Biochemist: A strand tyrosine stands out at this site, amid isoleucines and a valine. It belongs to a PssD/Cps14F family polysaccharide biosynthesis glycosyltransferase from Gammaproteobacteria, or possibly one domain of it.

The target: MTFLSNKSVLFCYGKGGHSAQMKRLAPNIISNIERFNIITLSDEKLAPEWSKLHVCTNEFRSKHSNLNVFSTLGFIRILKDVISLYKKNNIKACISTGPGLAIPAAIITKIYGGKVIHIETWSRFHSKSFTGRILYYIADVFYVQNKSLLKLYPNATYSGLL

The starting minibinder: DEERARRSFAGLSPARREMDMEMYRILMAAYDAPDDADNRGKINPKTGGKALFLLHFFLFHVFA

Predicted complex (target, then binder):
Amino acid sequence: MTFLSNKSVLFCYGKGGHSAQMKRLAPNIISNIERFNIITLSDEKLAPEWSKLHVCTNEFRSKHSNLNVFSTLGFIRILKDVISLYKKNNIKACISTGPGLAIPAAIITKIYGGKVIHIETWSRFHSKSFTGRILYYIADVFYVQNKSLLKLYPNATYSGLL
Amino acid sequence: DEERARRSFAGLSPARREMDMEMYRILMAAYDAPDDADNRGKINPKTGGKALFLLHFFLFHVFA
């Protein structure tokens, strides 16, 4: 089978609550996209059982930078990991629940012409996450889990709770 | 296909079903796109502009 018939979807999520949200999202959608190979990118070491290829990358932020954005080395490493994935795999879309590691993943996805789907974190009601601010700018579709966020993200769609 | 997907989402809340259906449609459209939509090793100039701007922004204004 040629690489042209071996199309993939990238699922991008951080550990903790972001992983839990992804794990509530992914199984239903994956059962309906069996044609795709499933690739995962996370700072979580353990691969989900539904992933064909799991890439563990580093944490994007130090704990002192929760108010600040990122280490430069962390961002560059994630970029390199994602670029390598795109060079080896025919990835057509990226689905993300955040956090910051979703930003370089989404940037590279759009550079390669893929679709970006992002779901803003469950824990936001009345403010935007930093990741949400950036992904809202570039995502092809952007979901929120709380209707109160529609005032802040007017082009978003309410997804319900994951 | 689409009807089978819809049935598979029936146990979800109405908003979640609509999200999963929309995601399904987007992903299957991306799968069915012509070969020139294959992005392995290529930059797509029609979709890359915002992303290239953001890459430049992060490299020179956030991390500098």
């Amino acid at each position: 089978m040629t690489f042209l018939s071996n199309k993939s979807v990238l699922f991008c999520y951080g550990k903790g609550g972001h992983s839990a949200q992804m794990k509530r999202l992914a199984p239903n959608i994956i059962s309906n996209i069996e044609r795709f190979n499933i690739i995962t990118l996370s700072d979580e070491k353990l691969a989900p059982e539904w992933s064909k290829l799991h890439v563990c990358t580093n944490e994007f932020r130090s704990k002192h930078s929760n108010l600040n954005v990122f280490s430069t080395l962390g961002f560059i490493r994630i970029l390199k990991d994602v670029i390598s994935l795109y060079k080896k795999n025919n990835i057509k879309a990226c689905i993300s629940t955040g956090p910051g590691l979703a930003i370089p993943a989404a940037i590279i996805t759009k550079i390669y012409g893929g679709k970006v789907i992002h779901i803003e974190t469950w824990s936001r009601f009345h403010s935007k996450s930093f990741t949400g601010r950036i992904l809202y700018y570039i995502a092809d579709v952007f979901y929120v889990q709380n209707k109160s966020l529609l005032k802040l993200y007017p082009n978003a769609t309410y997804s319900g709770l994951l | 296909d689409e009807e089978r997907a819809r049935r598979s989402f029936a146990g979800l809340s109405p908003a979640r079903r609509e999200m999963d259906m929309e995601m399904y449609r987007i992903l299957m459209a991306a799968y069915d796109a012509p070969d020139d939509a294959d992005n392995r090793g290529k930059i797509n100039p029609k979709t890359g502009g915002k992303a290239l701007f953001l890459l430049h922004f992060f490299l020179f204004h956030v991390f500098a």

How do they meet?

Structural biologist: Every structure and binding change here is computed, not measured. The binder's second helix lies against that tyrosine, Tyr143, and the target's Ile29 and Ile117. Its third helix covers a hydrophobic patch around the target's Phe75, Ile107 and Ile111.

Biochemist: Is binding impaired by F9L/I26V/Y31M/F58Y in the binder?

Structural biologist: Yes, it's predicted to be. Leu9 loses the phenylalanine's hold on the target's Asn28, Ile29 and Asn32. Tyr58 gives up target Ile107 and Ile134, perhaps because a hydroxyl suits that oily patch poorly. Val26 keeps its partners, while Met31 trades target Arg35 for Val9 and Lys92.

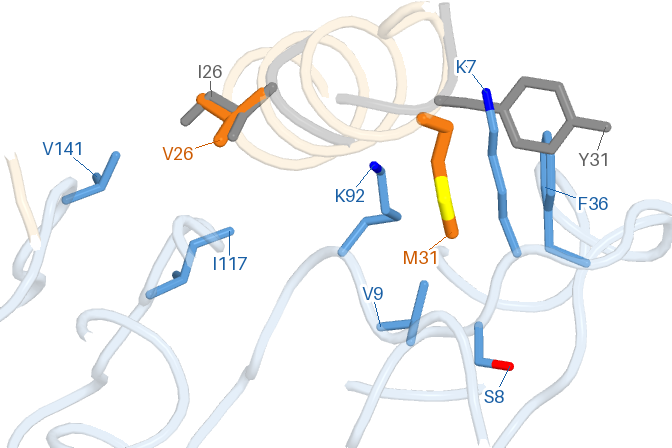
Y31M and I26V near target Lys7, Phe36 and Ile117, with old side chains gray, new ones orange and target residues blue. The close-ups each come from a single predicted structure, whose polar contacts are dashed; the discussion ignores those that don't recur across predictions.

Biochemist: Does S8T/R16Y/L54M impair binding?

Structural biologist: Yes, in the prediction. Thr8 drops the hydrogen bond to target Asn32. Arg16, on the second helix, bonds to the target backbone at Arg24, Leu25 and Ser159, whereas tyrosine here only rests against Leu25. Met54 lets go of target Tyr137 and Ile138.

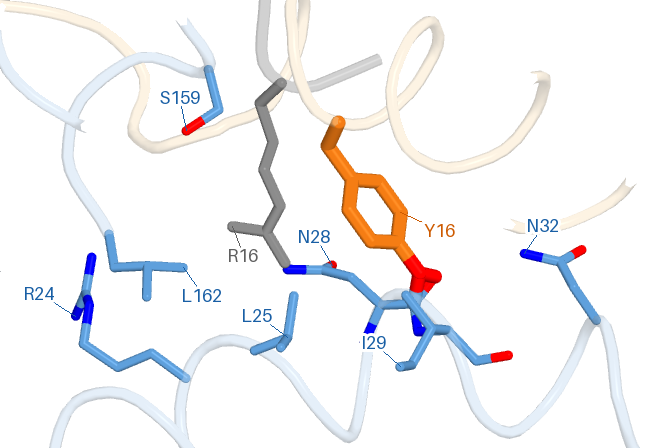
R16Y beside target Arg24, Leu25 and Ser159.

Biochemist: What's the effect of A30M/G48S?

Structural biologist: Positive, as modelled, so this becomes the running best. Ala30 only grazes target Lys92, but methionine reaches along both Lys92 and Lys115, whose stems offer nonpolar surface. Ser48, on the third helix, settles against target Ile111. Either mutation could be responsible.

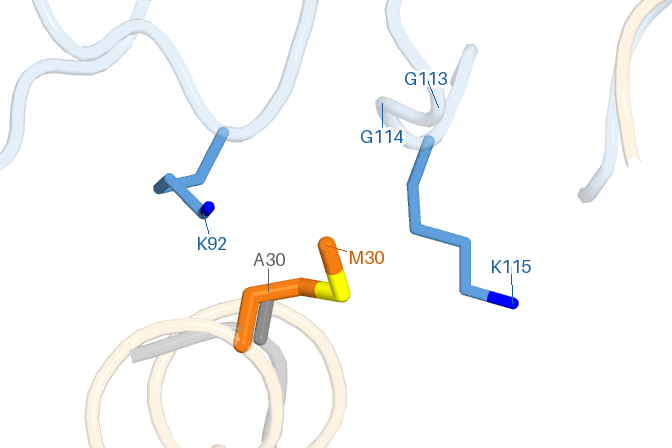
A30M with target Lys92 and Lys115.

Biochemist: Assuming L12S/M30D/D32Q were built, would it beat the running best?

Structural biologist: Probably not; they're predicted to be about even, so the running best stays. Asp30 loses target Lys115 but keeps Lys92, and its backbone bonds to Lys7. An acid may be comfortable among those lysines. Binder positions 12 and 32 hardly engage the target either way.

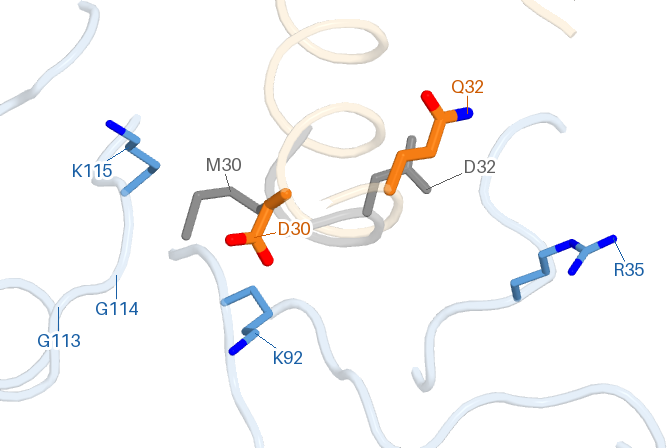
M30D and D32Q near target Arg35, Lys92 and Lys115.

Biochemist: Is binding impaired by A15P/M23I/N39S/R40V?

Structural biologist: Not at all; it's predicted to improve, and all four carry forward. Pro15 adds target Gly160 to its contacts with Tyr158 and Ser159. Ile23 keeps target Ile29, Ile117 and Tyr143 but sheds Leu25 and Ile119. In the binder's loop, Ser39 sits free and Val40 withdraws from target Lys87 and Lys88, possibly easing charge repulsion. Binder Asp35 also gains a salt bridge to target Lys7.

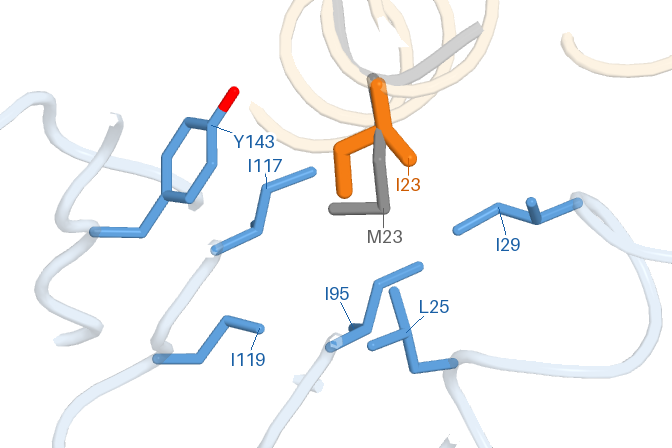
M23I among target Ile29, Ile117 and Tyr143.

Biochemist: Does L52F/L54Y impair binding?

Structural biologist: Yes, weaker binding is expected. Phe52 meets target Ile111 just as leucine does. Tyr54 loses target Ile134, and binder Lys50 slips off target Tyr137. The ring may fit this patch less neatly than leucine.

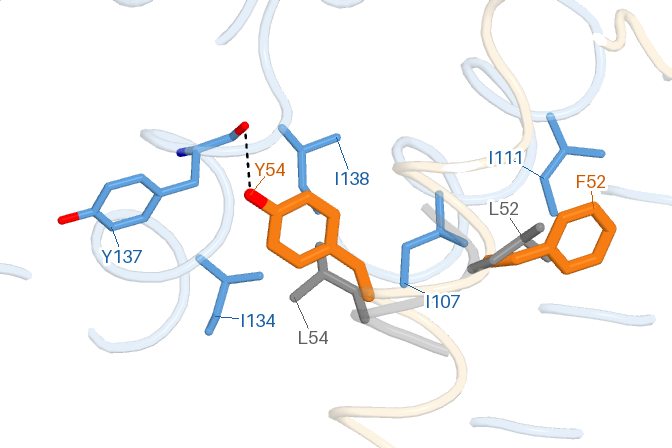
L54Y and L52F against target Ile107, Ile111 and Tyr137.

Biochemist: And the effect of A5M/L12G/Y31L?

Structural biologist: Negative, by prediction. Leu31 keeps the backbone bond to target Lys7 but loses the ring's packing against it, and binder Asp35's salt bridge goes too. Met5 still touches target Asn32, while Gly12 touches nothing and may loosen the binder's first loop.

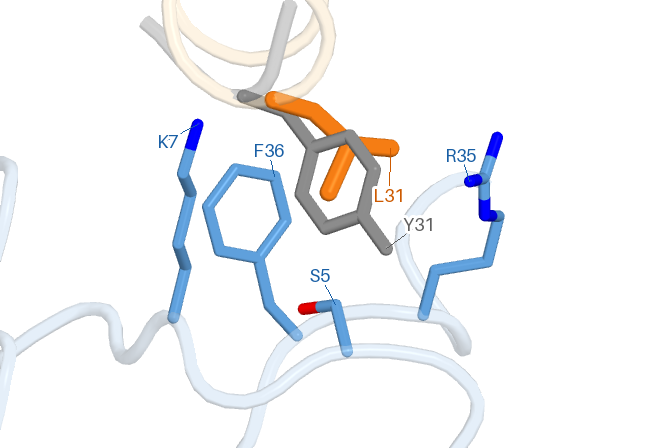
Y31L near target Lys7, Arg35 and Phe36.

Biochemist: Would G41W/A51L/L52Y beat the running best?

Structural biologist: Probably not; it's predicted to fall far short. Trp41 finds target Ile83, Lys87 and Tyr112 but forfeits glycine's backbone bond to Tyr86, and neighbouring loop contacts disappear. Leu51 adds bulk against target Ile107 and Ile111 without new partners, and Tyr52 leaves Ile111. Crowding is a plausible cause.

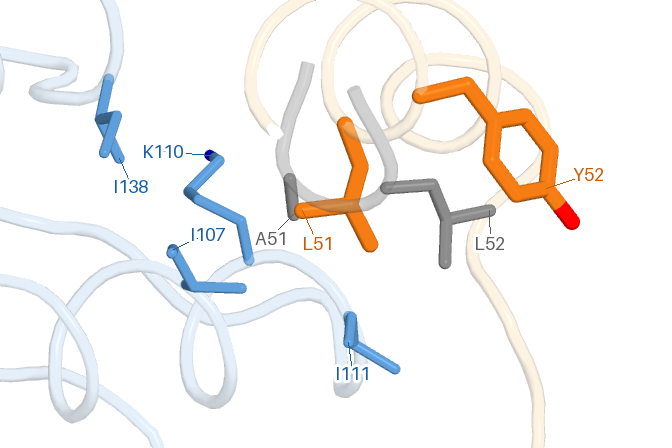
A51L and L52Y by target Ile107 and Ile111.

Biochemist: Is binding impaired by L27M/T47I/A51I/L54F?

Structural biologist: Yes, in the model. Ile47 has no hydroxyl and loses threonine's bond to the target's Lys110 backbone. Ile51 shifts from target Ile111 toward Lys110 and Ile138. Met27 adds target Ala93, and Phe54 keeps leucine's partners, so the trouble may lie around the start of the third helix.

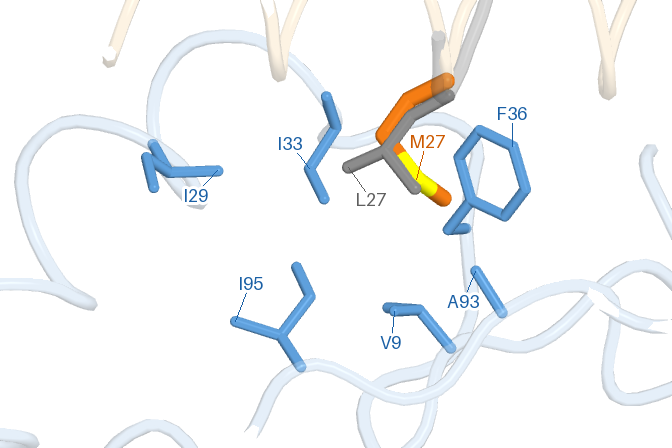
L27M among target Val9, Ile33, Phe36 and Ala93.

Biochemist: Does A5V/D20N/F53Y impair binding?

Structural biologist: No, it improves predicted binding and becomes the running best. Asn20, on the second helix, packs against target Ile29, which aspartate only brushes. Removing a charge beside a hydrophobic residue may help. Val5 and Tyr53 keep their respective target partners, Asn32 and Tyr137, so the contacts explain little else.

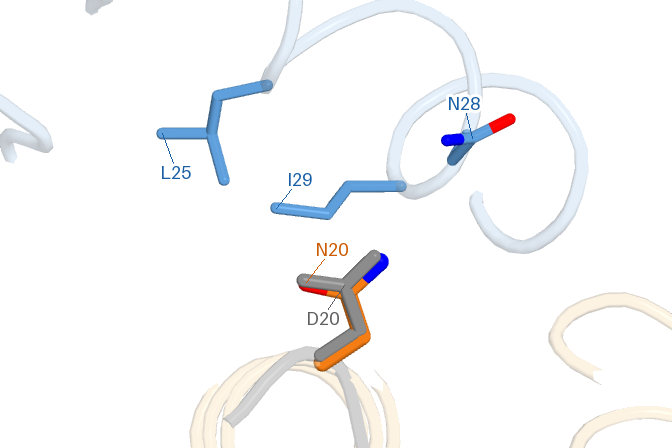
D20N near target Leu25, Asn28 and Ile29.

Biochemist: What does E22F/L55D do?

Structural biologist: Harm, the prediction says. Phe22 exchanges a hydrogen bond to target Tyr143 for contact with Val141. Asp55 abandons target Phe75 and Leu79, whose side chains offer a carboxylate no partner. Binder Thr47 and Ser48 also lose their bonds to the target backbone.

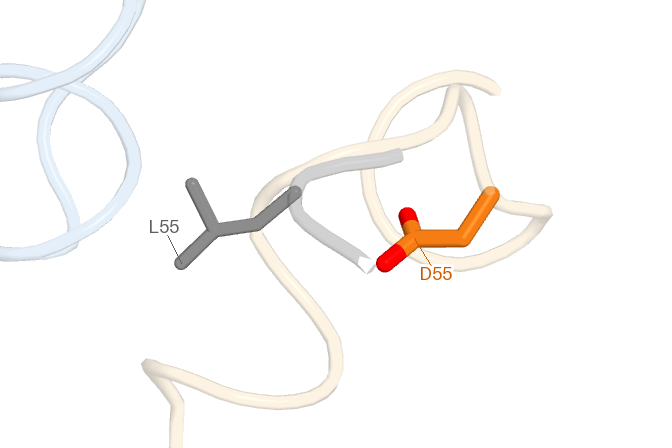
L55D, with the old binder laid onto the new pose and no target residue close enough to draw.

Biochemist: If R16Y/I23L/I43L were built, would it beat the running best?

Structural biologist: Probably not; it's expected to fall short. This time Tyr16 keeps the bonds to target Arg24 and Ser159 and adds one to Asn28. But Leu23 loses target Ile29, and Leu43 loses target Ile111, suggesting that isoleucine's branching fits those spots better.

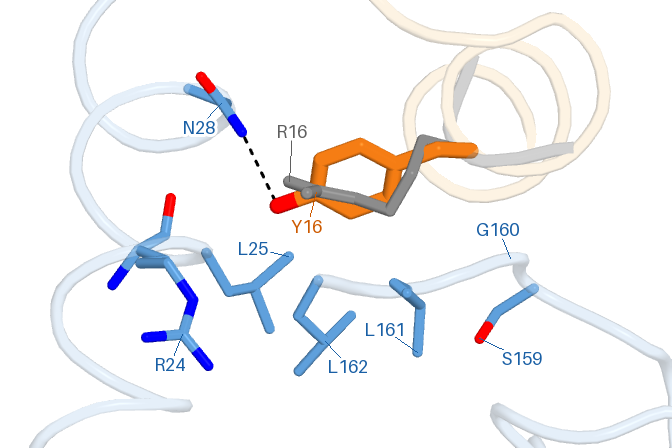
R16Y with target Arg24, Asn28 and Ser159.

Biochemist: Is binding impaired by I23V/N44L?

Structural biologist: Yes, as computed. Val23 retains isoleucine's partners. Leu44 loses the loop's backbone bond to target Ile111 and its contact with Gly113, and binder Thr47 detaches too. Since that bond uses the main chain, asparagine may act by shaping the loop.

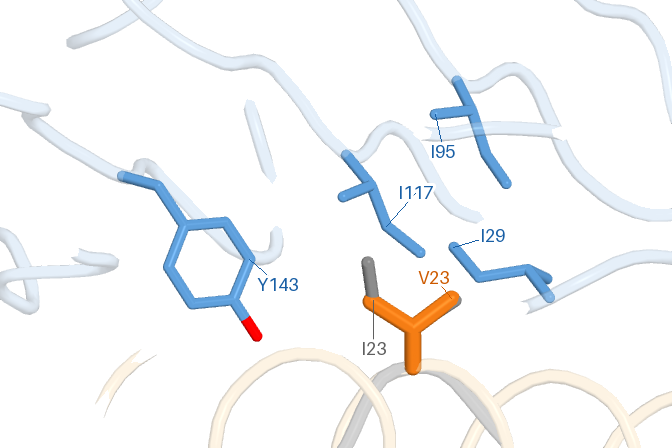
I23V among target Ile29, Ile117 and Tyr143.

Biochemist: Does L12A/S39P/A51Q/L52V impair binding?

Structural biologist: Yes, the predicted loss is large. Gln51 leaves target Ile107 and Ile111, where alanine nestles, probably because it's too long and polar. Binder Asn44 loses its backbone bond as well. Ala12, Pro39 and Val52 give up only marginal contacts, though proline could distort the loop.

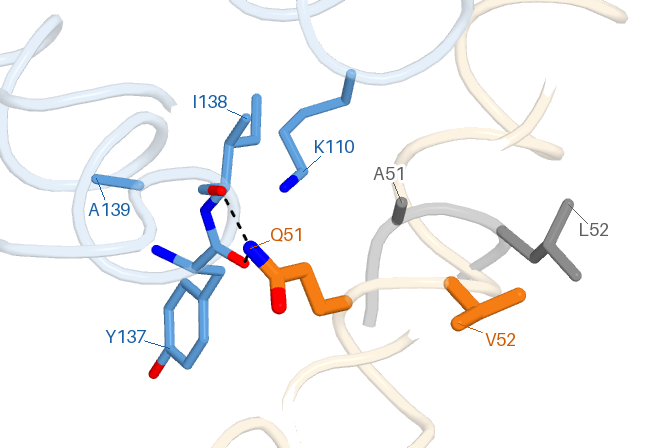
A51Q and L52V near target Lys110, Tyr137 and Ile138, with the old binder laid onto the new pose.

Biochemist: What's the effect of I23R/N44I/K50Y?

Structural biologist: Negative, and the predicted drop is steep. The binder finds no reliable placement, so new contacts can't be read. Arg23 would put a charge between target Ile29 and Ile117. The other mutations replace Asn44, bonded to target Ile111, and Lys50, bonded to target Tyr137's backbone.

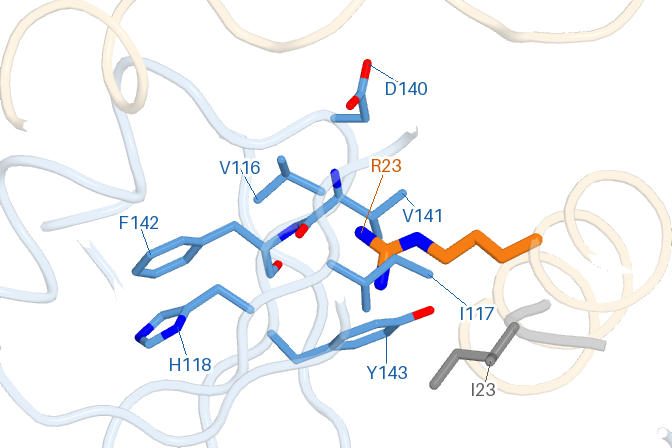
I23R near target Ile117, Val141 and Tyr143, with the variant laid onto the earlier design's pose.

Biochemist: Would a Y31K/K42E/L59D variant beat the running best?

Structural biologist: Probably not; it's modelled as far weaker. Lys31 brings a positive charge close to target Arg35 and stops packing against Lys7. Asp59 loses leucine's contact with target Phe75. Both look chemically mismatched, while Glu42, like the lysine, only skims target Tyr112.

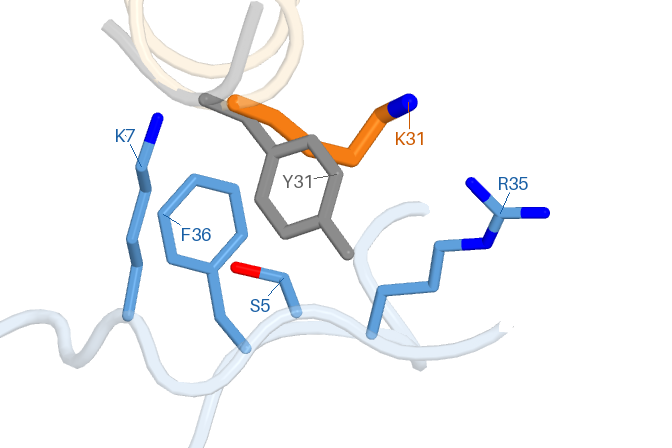
Y31K beside target Lys7, Arg35 and Phe36.

Biochemist: Is binding impaired by A33G/K42E/L54Y?

Structural biologist: Yes, severely, in the prediction. Gly33 loses a backbone bond to target Lys7, as does binder Met30, perhaps because the loop grows more flexible. Yet Tyr54 keeps all of leucine's partners here and Glu42 stays peripheral, so the contacts don't fully explain a drop this large.

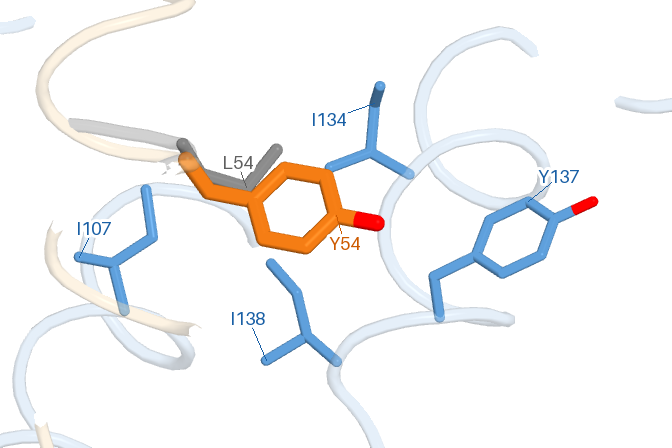
L54Y against target Ile107, Ile134, Tyr137 and Ile138.

Biochemist: Which design comes out best overall?

Structural biologist: The running best from round ten, carrying A5V/A15P/D20N/M23I/A30M/N39S/R40V/G48S/F53Y. Its modelled interface is confident, and its predicted binding is far better than the start's.

Its sequence: DEERVRRSFAGLSPPRREMNMEIYRILMAMYDAPDDADSVGKINPKTSGKALYLLHFFLFHVFA

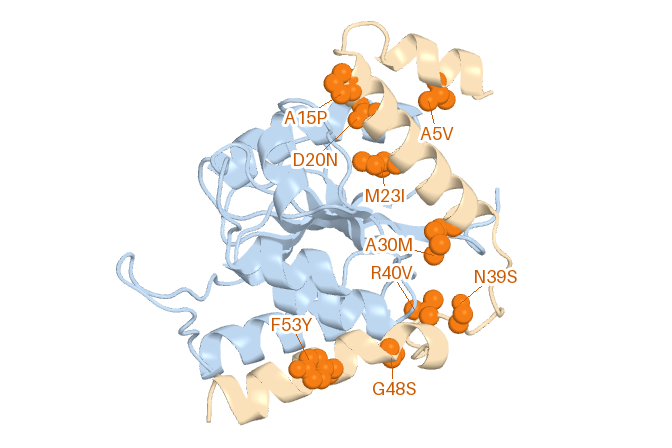
The final complex, with the target pale blue, the binder pale orange and side chains that differ from the start as orange spheres.

Biochemist: So what does this target want from a binder?

Structural biologist: Every round combines mutations, so single preferences are inferences. On the binder's second helix, the predictions favor hydrophobic Ile23 and Leu27, facing target Ile29, Ile117 and Phe36. Around them they favor hydrogen bonds from Arg16 and Glu22, a neutral residue at 20, and Tyr31's ring beside target Lys7 and Arg35.

On the third helix they favor a small Ala51 against target Ile107 and Ile111, with nonpolar Leu54, Leu55, Phe58 and Leu59 covering the patch toward Phe75. Between the helices, they favor keeping the binder's Gly41, Asn44 and Thr47, which bond to the target backbone, and Asp35, which pairs with target lysines.

They disfavor charges at binder positions 23, 55 and 59, a positive residue at 31, bulk at 41 or 51, and hydrophobic replacements at 44 or 47.